The target is a low affinity immunoglobulin epsilon Fc receptor-like protein from Entelurus aequoreus, and the sequence used here may represent a single domain of it.

Target sequence: MFFSSLQANGKYIYQKGPETFKEAKDICINKFGANLVSIHNDLEHKEVLQVIRSNNGGAIVDTWIGLDDIIQEGSFVWSAGTPYVPSAFSSFAVKGNIKSKDYVYIGTGGMGCASKGSVQRPFVCA

The site combines a helical stretch bearing E23, D26, I27, N30, K31 and F32 with the strand residues I13 to Q15, loop residues such as N9 and E19, and the helical S54 and N55. The binder is an antibody Fv, numbered sequentially along each chain. Its residues are marked VH or VL, and unmarked residues belong to the target.

Starting design: VH: QVQLVESGGGLVQPGRSLRLSCAASGFTTGFSTDHWVRQVPGKGLEWVSGINQFGDLIVYADFVKGRFTIARDNAKNSLFLQMNSLRAEDTALYYCAKHVVDTGVPNTETEVWGQGTTVTVSS VL: AIQMTQSPSSLSASVGDRVTITCRTSQTVYYLLNWYQQKPGKAPKLLIYDAKRLESGVPSRFSGSGYGTDFTLTISSLQPEDFATYFCQQSFVFSGAFGQGTKVEIK

Here is the predicted structure of the unmutated complex.
């Protein structure tokens, strides 16, 4: 557990922005050589929530993450190119209207929330 | 809390090489990038090269044109600039700098600079 | 490469004056612009990062603003210790390009 925290040092970069999804991604790539954060399991989900809380006085603030279904509606893909696999999680799901091509932010309850990309939000790079 | 000390500067003839070192004391939490910046006395700052803490993003200013190589040695907590094919216009005070995005403290960035090491390229 | 242009190149002002320095970039850098202060014989000191965020220990008379290509550093009431050269730097593209500098002299 202690070594896991040390291994996460520098892994997640919080940016207050706010920026649209595309602008946030552009900044992650160009400034940091990273992308919007991908989350593949409960541990990474918890780590990202902690980064958001640490930067917001313990609160979860609506925050862009690297998940969208722009290529194929309903088929969410992480910025790492991996598919979103709901069964990989016990505590994370994408909520909201998933019938349209959307981008995803962390929102209420630490859940993924589908949204249009033009909304400006803080974001996490990894 | 982090301190940077450059070394390796000196007087060299055009066409020769120098290796600059930057030793860091202390440690940082969060994401960091390391940079070399140079300055001719009485003139502006000129960014030379940068590298992120993982070594997977390295960029050089256009004027470098393959002559300089930036490298990190994480075990020694050190940054290097190998300067080959030196020209008179490379004469400057060379600073190293570390930029830190602190992921453990809300929304803070800090930057630490060394005092610089002088490179003089002259016949 | 992103071109950085500061205005003015130098200025003279009295203690208590409001001083404004501008920086223009050749392409958008979003909010990713830093301001530095440098005194003779010293290394540069980061004052403002991400356009408007003050570095720890920087007096509140310093402020920054801007987004995209046009940015401003303001000193609301110039003090004797503010006599220095100021640089902008874009931090959007990893290259870290600097403006040419603005020398602030106190009358």
């Amino acid at each position: 557990m202690f070594f896991s925290s040390l291994q996460a040092n520098g892994k997640y970069i919080y940016q207050k922005g706010p920026e649209t999804f595309k602008e946030a991604k552009d900044i992650c790539i160009n400034k940091f050589g990273a992308n919007l954060v991908s989350i593949h399991n409960d541990l990474e989900h918890k780590e990202v929530l902690q980064v958001i809380r640490s930067n917001n006085g313990g609160a979860i603030v609506d925050t862009w993450i690297g998940l969208d279904d722009i290529i194929q509606e309903g088929s969410f893909v992480w910025s790492a190119g991996t598919p979103y696999v709901p069964s990989a999680f016990s505590s994370f799901a994408v909520k909201g209207n998933i019938k349209s091509k959307d981008y995803v932010y962390i929102g209420t309850g630490g859940m993924g929330c589908a949204s249009k990309g033009s909304v400006q939000r803080p974001f996490v790079c990894a | 809390q982090v301190q940077l000390v450059e070394s390796g500067g000196g007087l060299v003839q055009p066409g020769r090489s120098l290796r600059l070192s930057c030793a860091a004391s202390g440690f940082t939490t969060g994401f960091s990038t390391d940079h070399w910046v140079r300055q001719v006395p009485g003139k502006g700052l000129e960014w030379v090269s940068g590298i992120n803490q993982f070594g997977d993003l390295i960029v050089y200013a256009d004027f470098v044109k393959g002559r300089f190589t930036i490298a990190r040695d994480n075990a020694k907590n050190s940054l290097f600039l190998q300067m080959n094919s030196l020209r008179a216009e490379d004469t400057a005070l060379y600073y190293c700098a570390k930029h830190v995005v602190d992921t453990g403290v809300p929304n803070t960035e800090t930057e630490v600079w060394g005092q610089g090491t002088t490179v003089t390229v002259s016949s | 490469a992103i071109q950085m242009t500061q205005s003015p190149s130098s200025l003279s002002a009295s203690v208590g004056d409001r001083v404004t320095i501008t920086c223009r970039t050749s392409q958008t850098v979003y909010y990713l612009l830093n301001w530095y202060q440098q005194k003779p014989g010293k290394a540069p000191k980061l004052l403002i990062y991400d356009a408007k965020r003050l570095e720890s220990g920087v007096p509140s008379r310093f402020s920054g603003s801007g987004y995209g290509t046009d940015f401003t550093l303001t000193i609301s009431s110039l003090q004797p210790e503010d006599f220095a050269t100021y640089f902008c730097q874009q931090s959007f593209v990893f290259s870290g390009a600097f403006g040419q500098g603005t020398k602030v002299e106190i009358k």

In the starting model, VH E109 and VL D50 form salt bridges with K31, while VL Y30, VL Y31, VL L32 and VL F92 gather around I27. VH F31 rests against I13 and F32. All structures and changes in binding described here are computed, and none has been verified by measurement. Each variant is compared with its parent, the best design up to that point.

## Variant 1: VL L32S and VL S91Y

Combining VL L32S in CDR-L1 with VL S91Y in CDR-L3 reduces predicted binding. In the parent, the leucine lies against I27 and K31, and the serine only grazes K31. The variant cannot be placed reliably, so its contacts are unknown. Lost nonpolar packing and crowding by the tyrosine are both plausible causes.

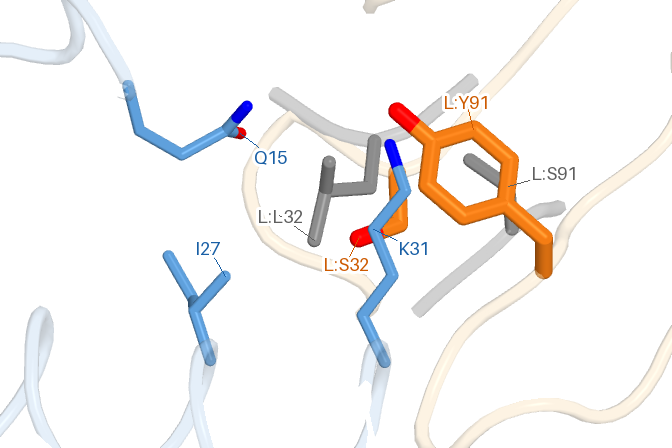
VL L32S and VL S91Y are overlaid on the parent pose near Q15, I27 and K31, with old side chains in gray, new ones in orange and target residues in blue. Each close-up shows one of several predicted models, with close polar atoms joined by dashes; some don't hold up in repeat predictions, and the text doesn't count them.

## Variant 2: VH L57E and VL D50F

The variant carrying VH L57E in CDR-H2 and VL D50F in CDR-L2 ranks worse. Phenylalanine cannot reproduce the salt bridge from VL D50 to K31, and glutamate introduces a charge where leucine brushed F32 and G33. Either could be costly, but no dependable model of the complex is available.

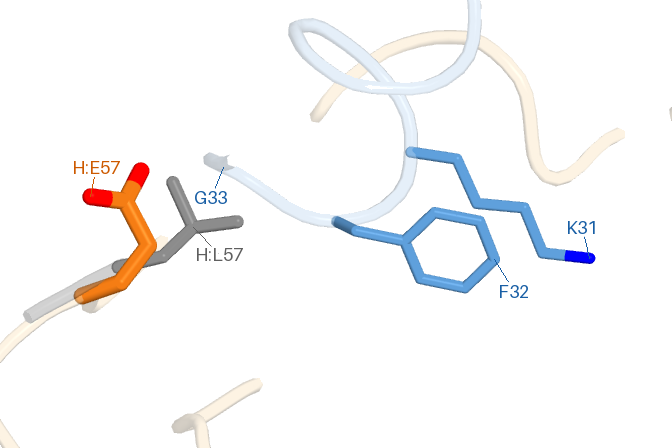
VH L57E is overlaid on the parent pose beside K31, F32 and G33.

## Variant 3: VH G55R and VL V93I

With VH G55R in CDR-H2 and VL V93I in CDR-L3, predicted binding is greatly improved, and this variant becomes the parent. Neither glycine nor arginine makes a persistent target contact, and isoleucine, like valine, only skims N30. Elsewhere, VH N107 leaves K16 to lie against Y14 and hydrogen-bond to its backbone, while VH P106 loses its packing with N55. The effect may be indirect, since the contacts of the mutated residues do not explain it.

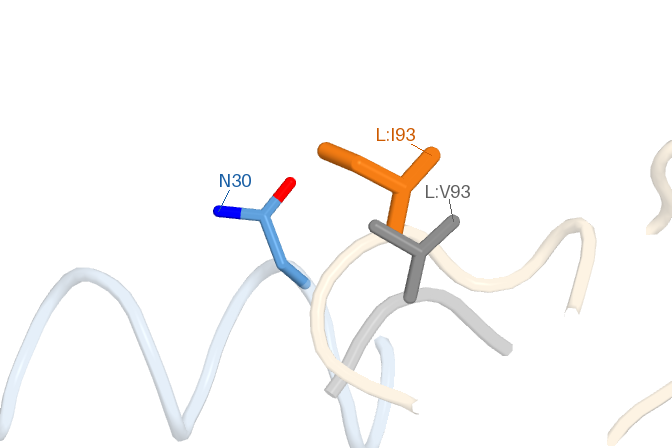
VL V93I is shown next to N30.

## Variant 4: VH F31Y and VL F92Q

VH F31Y in CDR-H1, together with VL F92Q in CDR-L3, is strongly disfavored by the calculation. In the parent, VH F31 covers I13 and F32, and VL F92 lies along D26 and N30. Exchanging the latter ring for a flexible amide may weaken packing on the helix, but the variant has no trustworthy pose, and this comparison cannot separate the mutations.

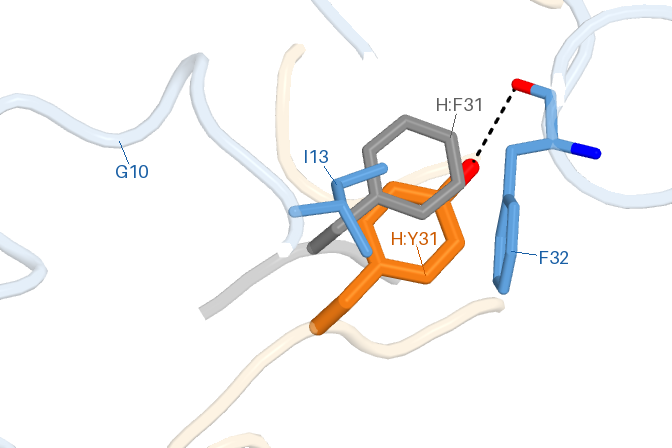
VH F31Y is shown with G10, I13 and F32.

## Variant 5: VH N107G and VL F92Q

Pairing VH N107G in CDR-H3 with VL F92Q has a large negative predicted effect. Glycine retains neither the asparagine's interactions with Y14 nor its backbone hydrogen bond to N55, and it may loosen the loop. Glutamine keeps contact with N30 but loses D26. The binder also shifts: VL L32 and VL I93 gain contacts around N30 and K31, while VL Y30 leaves E23 and VL F94 loses its backbone hydrogen bond with N30.

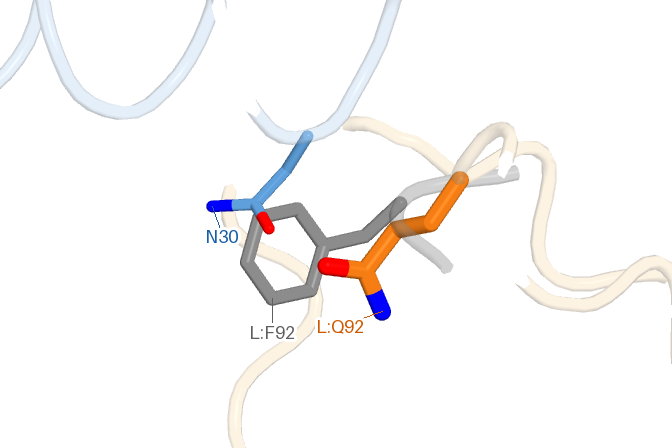
VL F92Q is shown beside N30, with the parent overlaid on the new pose.

## Variant 6: VH F27Y and VL F94W

Introducing VH F27Y in CDR-H1 and VL F94W in CDR-L3 gives a design that ranks far worse. In the parent, VH F27 has only marginal contact with N9, and VL F94 bonds to N30 backbone to backbone. A larger ring adds nothing directly to such a bond and might displace the loop, although the pose is too uncertain to tell.

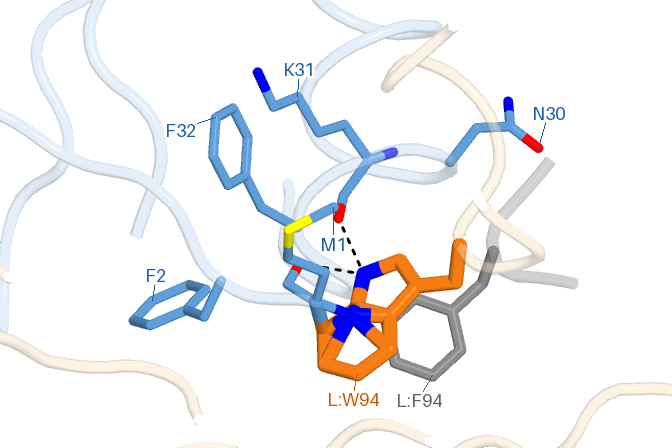
VL F94W is shown with M1, F2, N30, K31 and F32.

## Variant 7: VL L32Y and VL S91W

Predicted binding is sharply reduced by VL L32Y with VL S91W. Both put large aromatic groups near K31, where the parent has a leucine against I27 and K31 and a small serine alongside. No reliable pose emerges, but the added bulk could obstruct the lysine's approach to its acidic partners.

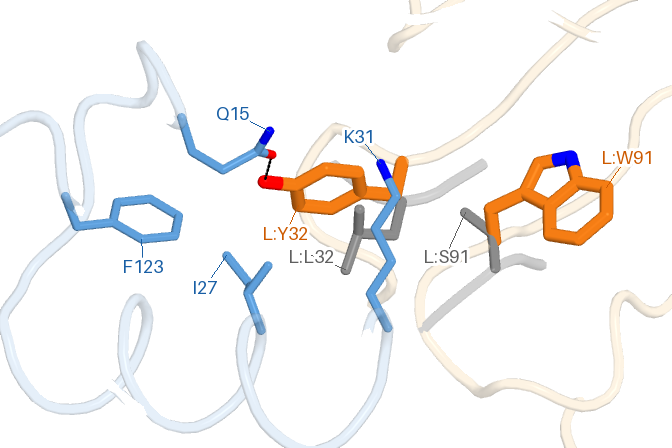
VL L32Y and VL S91W are shown among Q15, I27, K31 and F123.

## Variant 8: VH N107H and VL I93V

The calculation strongly disfavors VH N107H combined with the reversion VL I93V. Histidine makes only glancing contact with Y14, Q15 and N55, without the asparagine's hydrogen bonds, whereas valine grazes N30 much as isoleucine does. The visible loss is thus in CDR-H3, where the ring may fit poorly, though the reversion could also contribute.

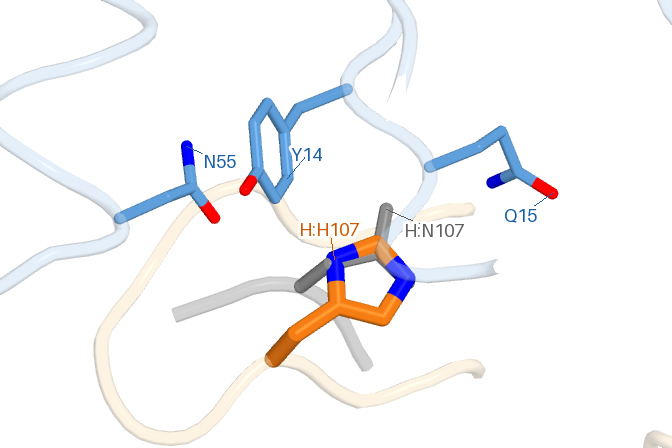
VH N107H is shown with Y14, Q15 and N55.

## Variant 9: VH N107Q and VL F92Y

The conservative pair VH N107Q and VL F92Y ranks worse. Glutamine preserves the interactions with Y14 but not the backbone bond to N55. Tyrosine trades packing on D26 for I27, hydrogen-bonds to N30 and makes a backbone bond with K31. Elsewhere, VH T103 gains a hydrogen bond to N9, and VL Y30 loses its bond to D26. The new polar contacts apparently do not compensate for those given up.

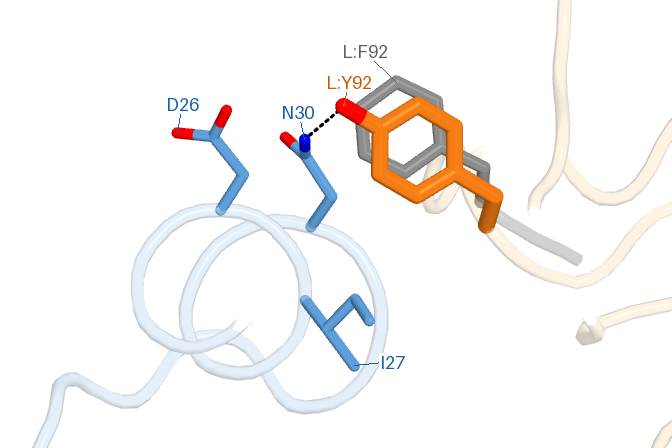
VL F92Y is shown against D26, I27 and N30.

## Variant 10: VH V105I and VL R53Q

For VH V105I in CDR-H3 with VL R53Q in CDR-L2, the predicted effect is negative. The larger isoleucine brushes S54 as well as N55, while glutamine gives up the arginine's faint contact with K16 and G17. VL S91 gains a hydrogen bond to K31, and VH N107 no longer rests on Y14. Removing a positive charge near K16 might seem helpful, and these mixed changes do not clearly explain the result.

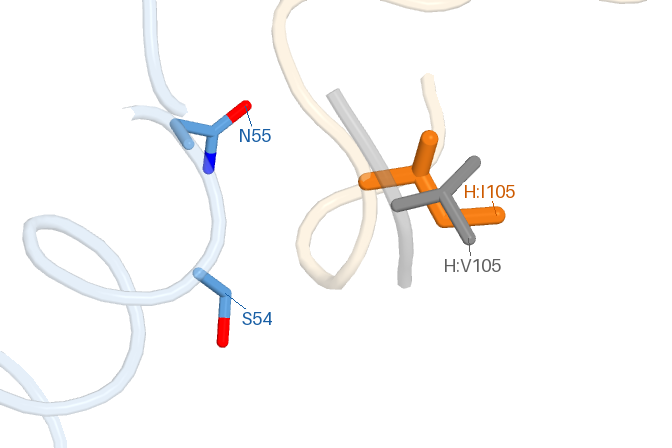
VH V105I is shown near S54 and N55.

## Variant 11: VH E109L and VL F92L

VH E109L in CDR-H3 and VL F92L together greatly reduce predicted binding. The first removes a carboxylate that pairs with K31, and the second replaces the flat ring on D26 and N30 with a smaller, branched group. The variant's placement is uncertain, but leaving the lysine's charge less well compensated is a likely cost.

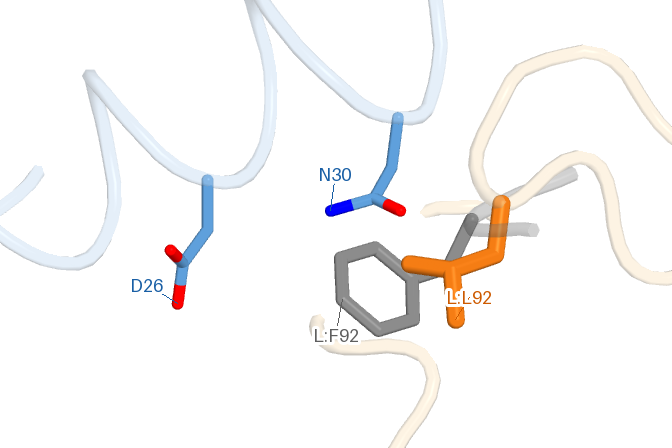
VL F92L is overlaid on the parent pose at D26 and N30.

## Variant 12: VH V101I and VL Y30R

A design with VH V101I in CDR-H3 and VL Y30R in CDR-L1 ranks far worse. The parent's valine sits against F32, and its tyrosine lies on E23 and hydrogen-bonds to D26. Arginine would complement these acids in charge, yet it may not reproduce the ring's fit, and isoleucine may crowd F32. Without a dependable pose, both ideas remain conjecture.

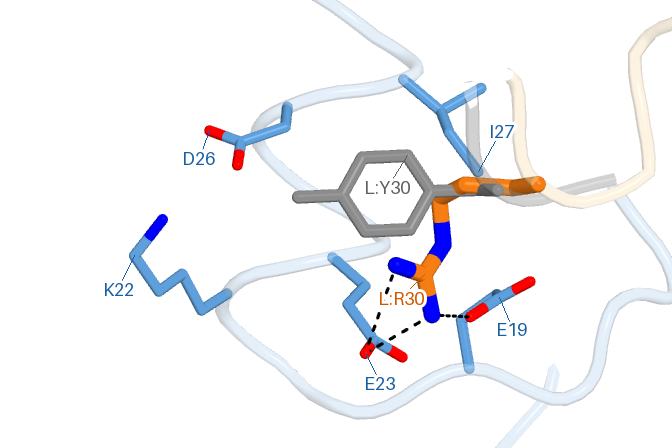
VL Y30R is shown with E19, K22, E23, D26 and I27.

## Variant 13: VH F31K and VH V101H

The predicted effect of VH F31K with VH V101H is strongly negative. In the parent, both positions meet F32, and the phenylalanine also covers I13. The new contacts cannot be assigned, but a charged lysine and a polar histidine are probably poor partners for this hydrophobic patch.

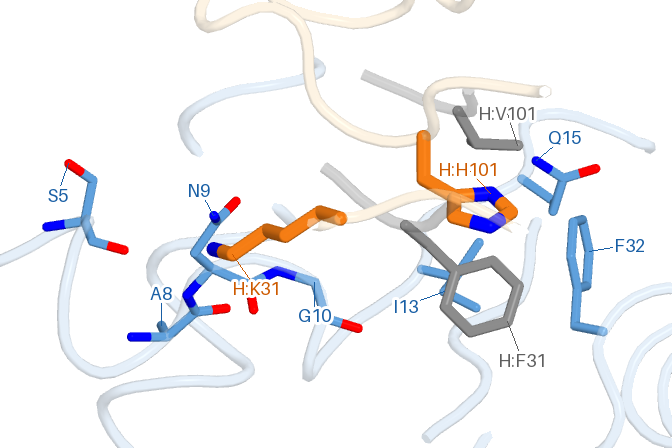
VH F31K and VH V101H are overlaid on the parent pose near N9, G10, I13, Q15 and F32.

## Variant 14: VH D56S and VL L32W

VH D56S in CDR-H2 with VL L32W is heavily disfavored by the calculation. The parent's aspartate scarcely reaches G33, whereas its leucine nestles against I27 and K31, making the bulky tryptophan the likelier cause. No reliable pose supports this inference, but the results with serine, tyrosine and tryptophan are all consistent with a preference for a medium aliphatic side chain here.

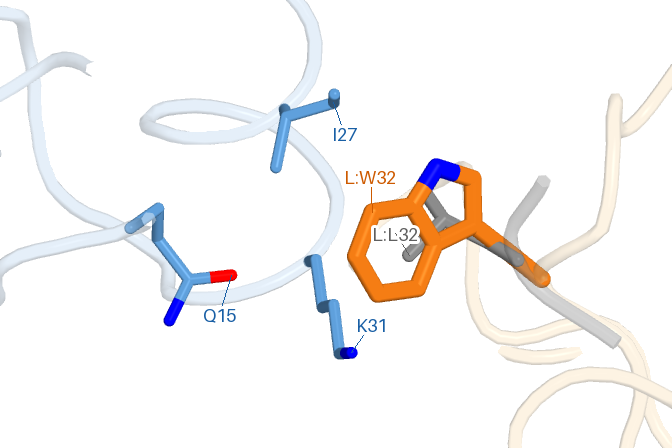
VL L32W is shown with Q15, I27 and K31.

## Variant 15: VH F31Y and VH D102I

Combining VH F31Y with VH D102I in CDR-H3 improves predicted binding, and this variant becomes the parent. Tyrosine keeps the ring against I13 and F32, extends to G10 and hydrogen-bonds to the F32 backbone. Neither residue at VH position 102 contacts the target persistently. Elsewhere, VH P106 regains N55, VL L32 reaches N30 and VL I93 forms a backbone bond with N30, while VH N107 releases Y14 and VL F92 leaves D26.

Adding a hydrogen bond while preserving aromatic packing is a plausible benefit, although VH D102I may share the credit. The result also suggests that the penalty in variant 4 comes from VL F92Q or from that particular combination.

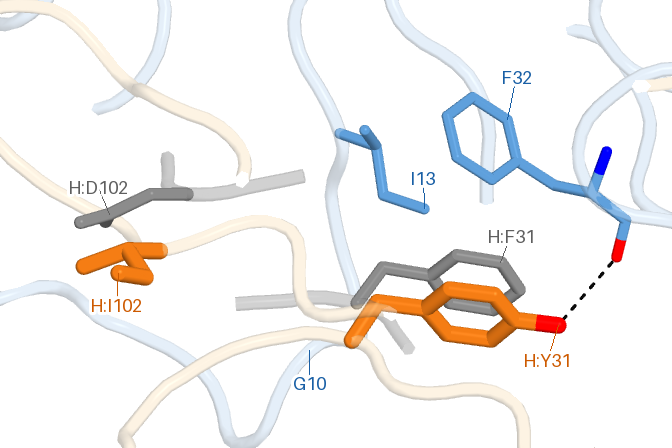
VH F31Y and VH D102I are shown with G10, I13 and F32.

## Variant 16: VL Y31F and VL I93L

With VL Y31F in CDR-L1 and VL I93L, the design ranks far worse. Phenylalanine still lies on E19 and I27 but lacks the hydroxyl that bonds to Q15. Leucine keeps the backbone bond with N30 yet loses the isoleucine's packing against K31 and F32, perhaps because it branches differently. VL Y30 also loses its contacts with D26 and I27, while VH P106 gains K16. Either mutation could account for the decline.

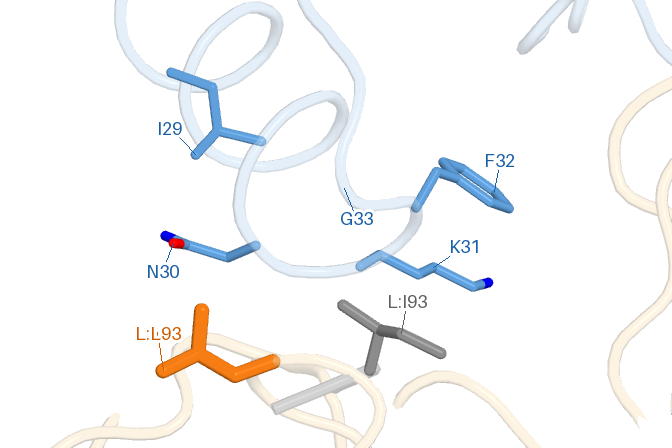
VL I93L is shown beside I29, N30, K31, F32 and G33.

## The resulting design and the preferences of the site

The best design overall is variant 15, which carries VH F31Y, VH G55R, VH D102I and VL V93I. It ranks far better than the starting design, and its interface is predicted with moderate confidence.

Final design: VH: QVQLVESGGGLVQPGRSLRLSCAASGFTTGYSTDHWVRQVPGKGLEWVSGINQFRDLIVYADFVKGRFTIARDNAKNSLFLQMNSLRAEDTALYYCAKHVVITGVPNTETEVWGQGTTVTVSS VL: AIQMTQSPSSLSASVGDRVTITCRTSQTVYYLLNWYQQKPGKAPKLLIYDAKRLESGVPSRFSGSGYGTDFTLTISSLQPEDFATYFCQQSFIFSGAFGQGTKVEIK

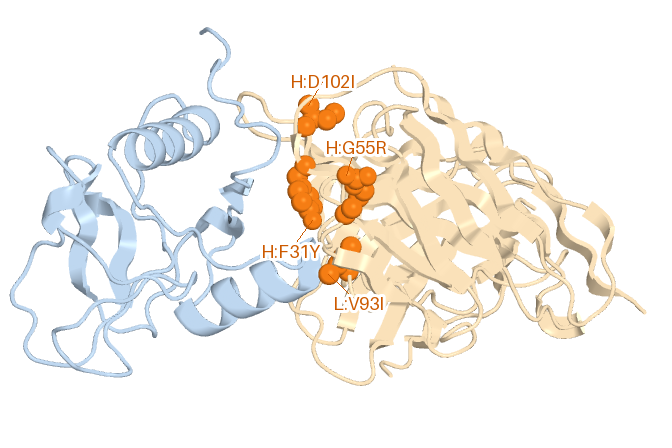
The final complex is shown with the target in pale blue, the binder in pale orange and side chains that differ from the start as orange spheres.

Because the mutations come in pairs, preferences at single positions are inferences. Around K31, the predictions favor acidic side chains at VH 109 and VL 50, with leucine at VL 32 and a small residue at VL 91. Along the helix and its edge, they favor tyrosines at VL 30 and VL 31, which combine packing on I27 with hydrogen bonds to D26 and Q15, followed by phenylalanine at VL 92 and isoleucine at VL 93. The patch formed by I13 and F32 is best served by tyrosine at VH 31 and valine at VH 101. At VH 107, near N55, asparagine is preferred, although its contact with Y14 appears dispensable. VH R55 and VH I102 accompany the improvements without an evident role at the interface.

The predictions argue against removing the acidic partners of K31, placing large rings at VL 32 or VL 91, putting charge on the hydrophobic patch, or assuming that a conservative mutation along the helix is harmless.